# Fitting a minibinder to a DOMON-like domain

An exposed β-sheet surface that mixes aromatic rings with charged side chains poses a chemical problem: a binder must displace water from it while leaving its polar groups with suitable partners. Here that surface belongs to a DOMON-like domain-containing protein from Pseudomonadota, and the binder has 74 residues.

Target sequence: MRSDSVQLHIAPPGTKMVWRRLDGYAIEHGVIGPVESDLLAHYQWEGEPCSMYFFCIRCAGDEVCFDHATYESLFPLEVGKSVAFRRSIGQWEWINRINVIDTERLSLDFGEVDTFVLACETQGQNNPFHVKNDIWYAPSIGWNVQFRYQDSRGESYGWQAIEFIPPH

Starting binder: GEILLVDMNFGNGNRLVIYKEGDKFTYVLSKDGVVIFDENRISKKDMKEMLRFFVQQRFMDLKEYKAIMKIVRQ

None of these binders has been made or tested, so all structures and binding effects are computed predictions. Each step makes one mutation in the incumbent, the best design so far, and is judged against it.

## The end of helix 1 and the adjoining loop

Is the Q57H variant worth pursuing for binding? Yes, it is predicted to bind far better. The binder's glutamine lies against target Y149 and hydrogen-bonds to it, with a backbone hydrogen bond to target R153. Histidine preserves all of this and also reaches target F129 and V131. A polar ring probably suits this spot because it covers nonpolar surface while still hydrogen-bonding. Q57H becomes the incumbent.

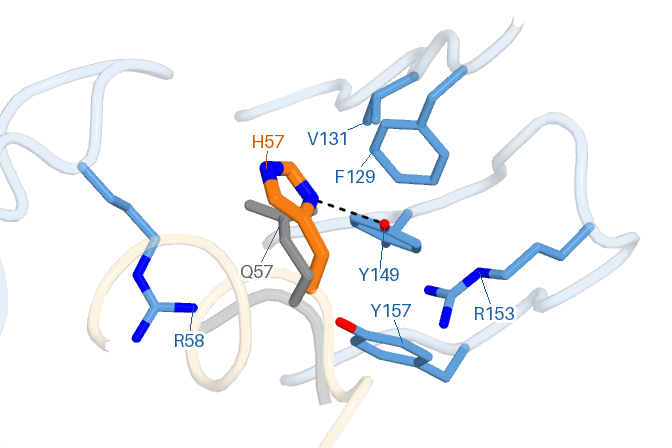
Q57H, with the old side chain in gray, the new one in orange and target residues, including F129, V131, Y149 and R153, in blue. Each close-up shows one of several predicted models, with close polar atoms joined by dashes; the discussion ignores those that don't recur across predictions.

How does predicted affinity change with F59E? It falls sharply. In the binder's loop, F59 rests on target F129 and R153. Glutamate forms a salt bridge with R153, but gives up that packing and brings a negative charge close to target D151. The ion pair apparently cannot pay for the lost ring and the repulsion, and F59 stays.

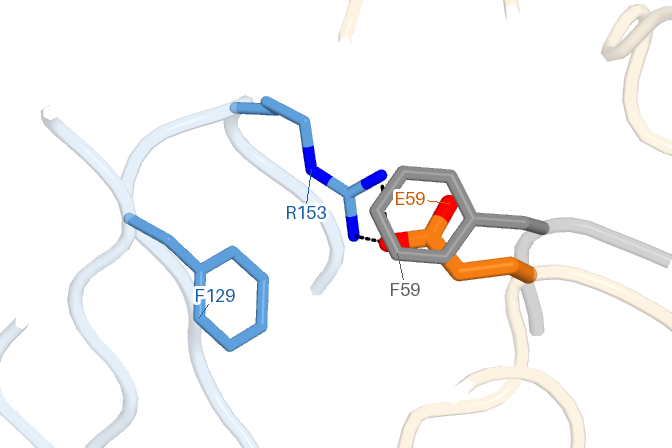
F59E beside target F129 and R153.

Should V55T go into an affinity-maturation round? It is optional, since modelled binding seems unaffected. V55, on helix 1, touches target W45, whereas the similarly sized but more polar threonine finds no lasting partner. The valine contact may be worth little, or a new salt bridge from binder K66 to target E48 may offset its loss. The incumbent keeps valine.

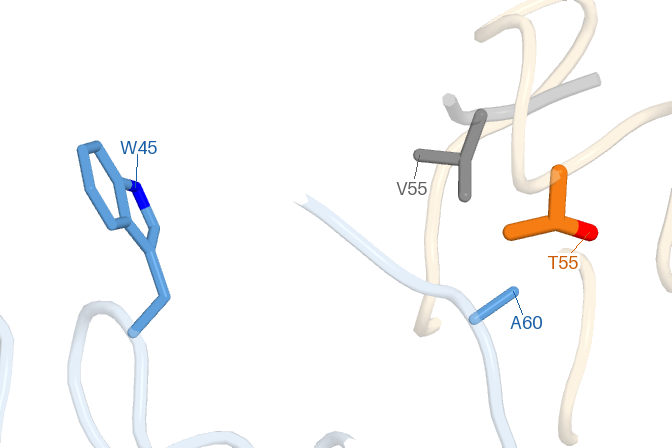
V55T with target W45 and A60.

## Helix 1 opposite target I89 and W94

Does F53I help or hurt? It hurts predicted binding badly. The binder's F53 spans target I89, W94 and F129, while isoleucine reaches only I89. Hydrophobic character alone seems insufficient where a broad ring can meet the target's aromatic side chains. The mutation is dropped.

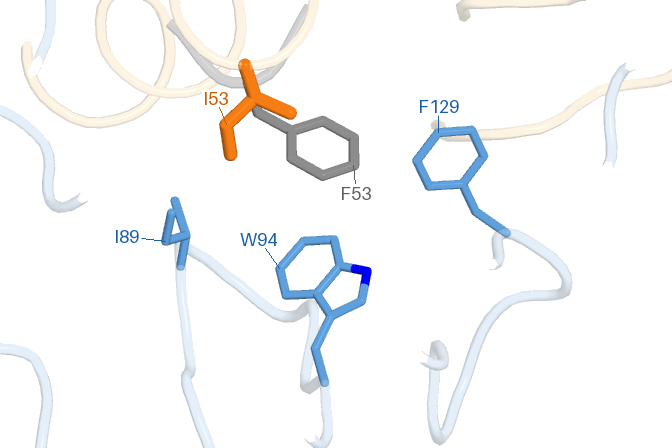
F53I with target I89, W94 and F129.

Weaker or stronger: the binder with F53V? Weaker, by prediction. Valine also holds on to target I89 and loses W94 and F129, which again suggests that reach matters. The penalty is milder than with the larger isoleucine, a difference the contacts at this position do not explain. F53 remains.

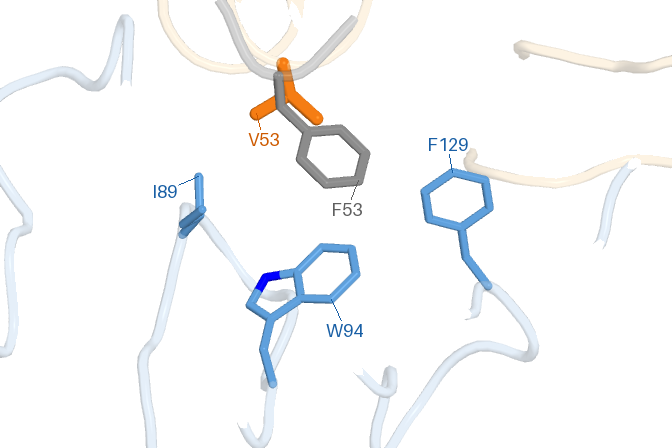
F53V with target I89, W94 and F129.

Is the F53R variant worth pursuing? No, it is expected to bind far worse. No reliable bound arrangement emerges, so there are no arginine contacts to compare with those of phenylalanine. Placing a charge among target I89, W94 and F129 is plausibly costly, because it would have to shed water with little in return. The incumbent is unchanged.

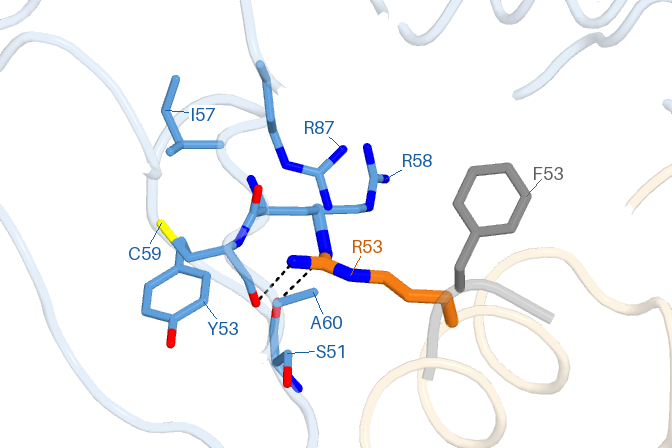
F53R, drawn with target residues including Y53, R58, C59 and R87.

## The helices along target W45 and E48

What happens to predicted affinity with K66E? It holds steady. On binder helix 2, K66 hydrogen-bonds to the backbone of target E46 and lies against target E48, while glutamate makes no persistent contact. That a charge reversal is tolerated near these acidic residues suggests the position contributes little. Lysine is retained.

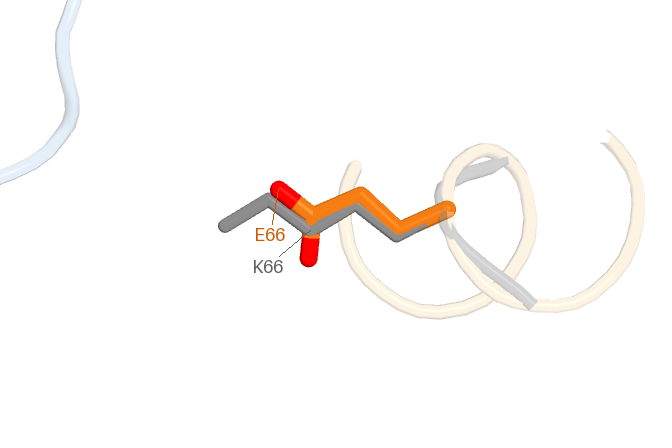
K66E, with the old binder laid onto the new pose and no target residue near enough to draw.

Should R52F go into affinity maturation? Yes, it is predicted to boost binding. The arginine on helix 1 touches target A60 and G61. Phenylalanine keeps A60 and spreads across target W45, C50, R58 and C59. The gain probably comes from covering this broader patch, and removing a positive charge near target R58 may also help. The incumbent now carries R52F and Q57H.

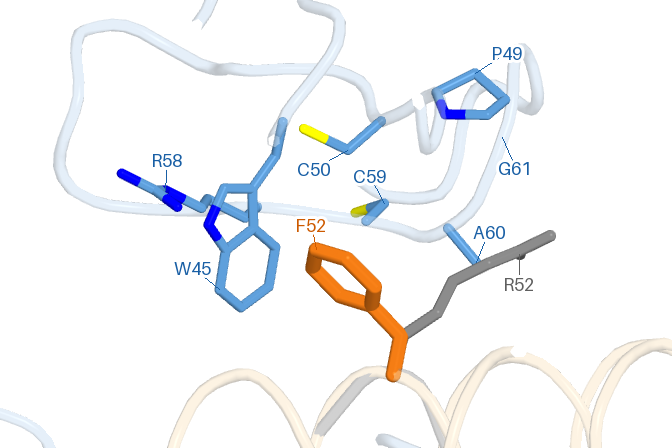
R52F with target residues including W45, C50, R58, C59 and A60.

Does K66R help or hurt? Neither, according to the prediction. Arginine retains the lysine's hydrogen bond to the backbone of target E46 and adds a salt bridge to target E48. Surface ion pairs compete with water and often yield little, which could explain why neither this mutation nor K66E matters much. K66 stays.

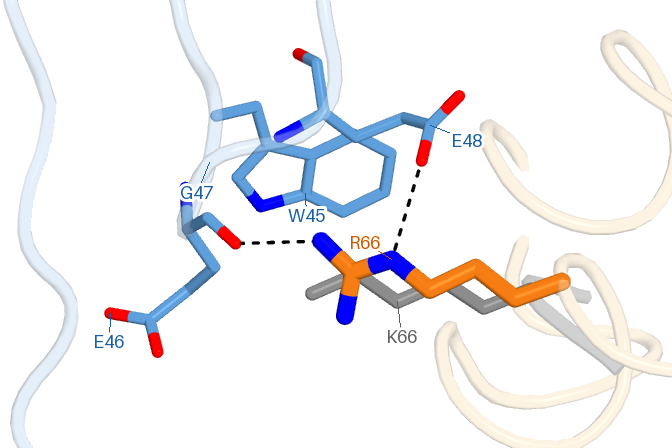
K66R alongside target W45, E46, G47 and E48.

## Strand 4 and the target turn at Q91

Weaker or stronger: the binder with E39D? Stronger, as modelled. The binder's E39 lies against target G90 and W92, hydrogen-bonding to W92 and to the backbone of target Q91. Aspartate, one methylene shorter, keeps the Q91 bond and settles against that residue, giving up the other contacts.

Meanwhile its binder neighbour D38 gains backbone hydrogen bonds to target Q91 and W92, plus a further hydrogen bond to Q91. The shorter side chain may let the strand sit more snugly against the target. E39D joins R52F and Q57H in the incumbent.

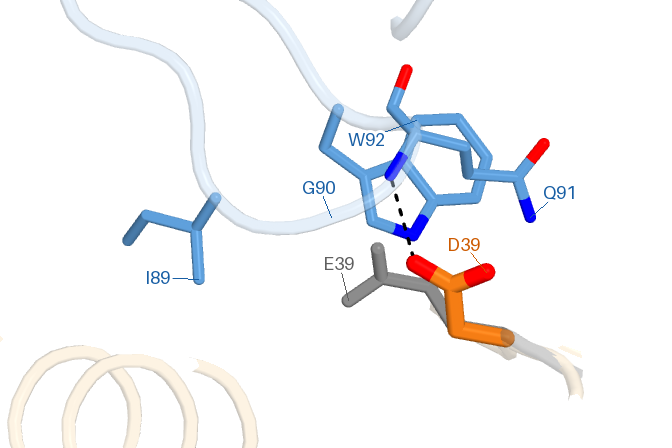
E39D beside target I89, G90, Q91 and W92.

## The helices and loop near the target's charged side chains

How does predicted affinity respond to Q56E? It stays about level. Q56, on helix 1, only grazes the target, including its R58 and R87. Glutamate leans on target R58 and forms a salt bridge with it, but the cost of dehydrating the charges may cancel the attraction. The mutation is not carried forward.

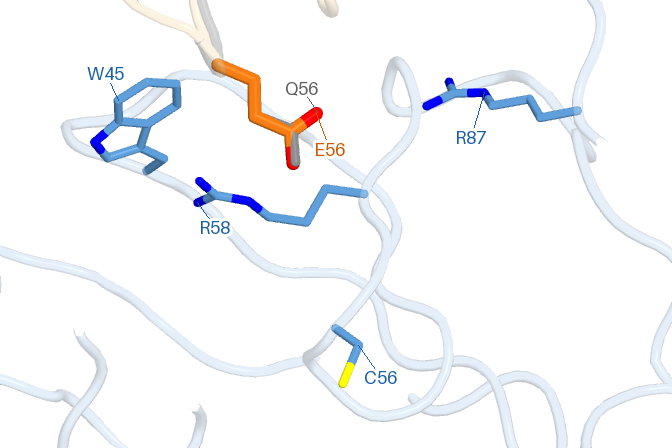
Q56E with target W45, C56, R58 and R87.

Does R73K belong in a maturation round? It is optional, as computed binding hardly moves. R73 on helix 2 forms a salt bridge with target E48, whereas lysine merely brushes target D62. As at binder position 66, pairing with E48 appears to be worth little. The incumbent keeps arginine.

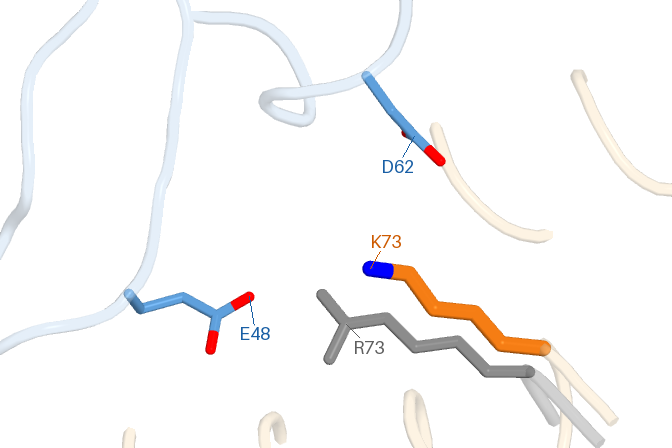
R73K with target E48 and D62.

Does F59Y help or hurt? Neither, since predicted binding is about the same. Tyrosine rests on target F129 and R153 just as phenylalanine does. Set beside F59E, this suggests that the loop position depends on the aromatic ring and can accommodate an added hydroxyl. F59 is retained.

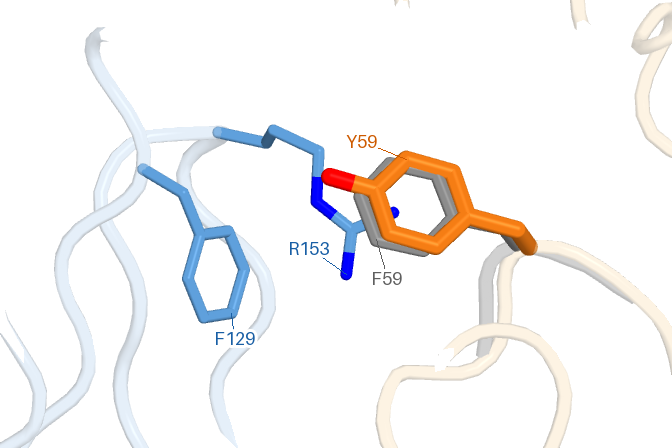
F59Y beside target F129 and R153.

Weaker or stronger: the binder with E49A? Neither, by prediction. E49 on helix 1 touches target I89 and pairs with target R87, but it also sits near the negative charge of target E63. Alanine keeps only the I89 contact. Losing an attraction and a repulsion together may leave the balance unchanged. E49 stays.

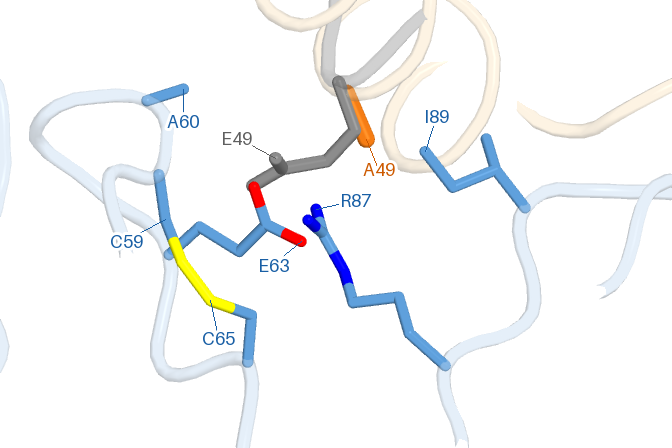
E49A with target residues including E63, R87 and I89.

Is the Q56V variant worth pursuing? Not for binding, which is predicted to be essentially unchanged. Valine rests against target R58, where glutamine makes only glancing contact. With neutral polar, acidic and nonpolar side chains faring alike, binder position 56 seems permissive. The incumbent keeps glutamine.

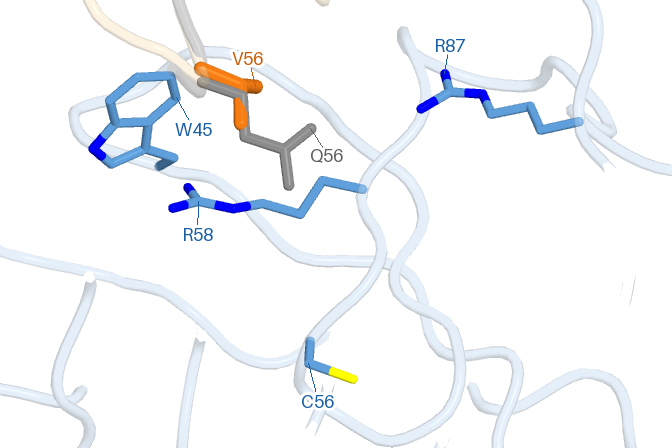
Q56V with target W45, C56, R58 and R87.

## The whole interface

The best design in the series carries E39D, R52F and Q57H. It is predicted to bind far better than the starting design, and its interface is modelled with confidence.

Final binder: GEILLVDMNFGNGNRLVIYKEGDKFTYVLSKDGVVIFDDNRISKKDMKEMLFFFVQHRFMDLKEYKAIMKIVRQ

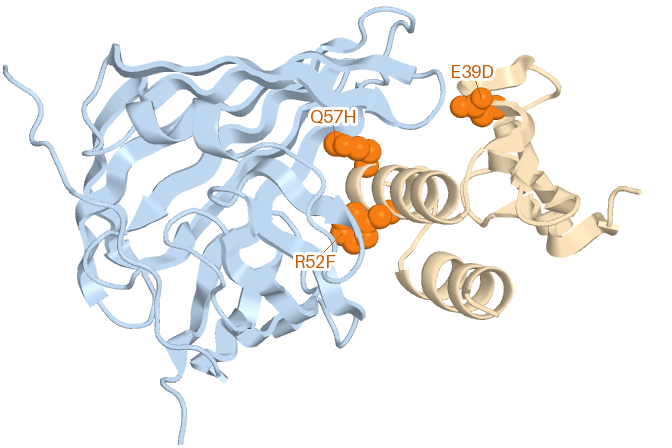
The final complex, with the target in pale blue, the binder in pale orange and the side chains changed by E39D, R52F and Q57H as orange spheres.

The predictions favor rings along binder helix 1 and the loop that follows it. They prefer phenylalanine at position 52, over the patch around target W45 and C59, and at 53, across target I89, W94 and F129. At 57 they favor histidine, which combines packing with a hydrogen bond to target Y149. At 59, either phenylalanine or tyrosine serves against target F129 and R153. On strand 4 they favor the shorter acid at 39, with binder D38 hydrogen-bonding to target Q91 and W92.

Binder positions 49, 55, 56, 66 and 73 tolerate the substitutions tried, and added salt bridges at 56 and 66 bring no clear predicted gain. The changes to avoid, on these predictions, are replacing F53 with a smaller branched side chain or with arginine, and trading the ring at 59 for an acid, even one that forms a salt bridge.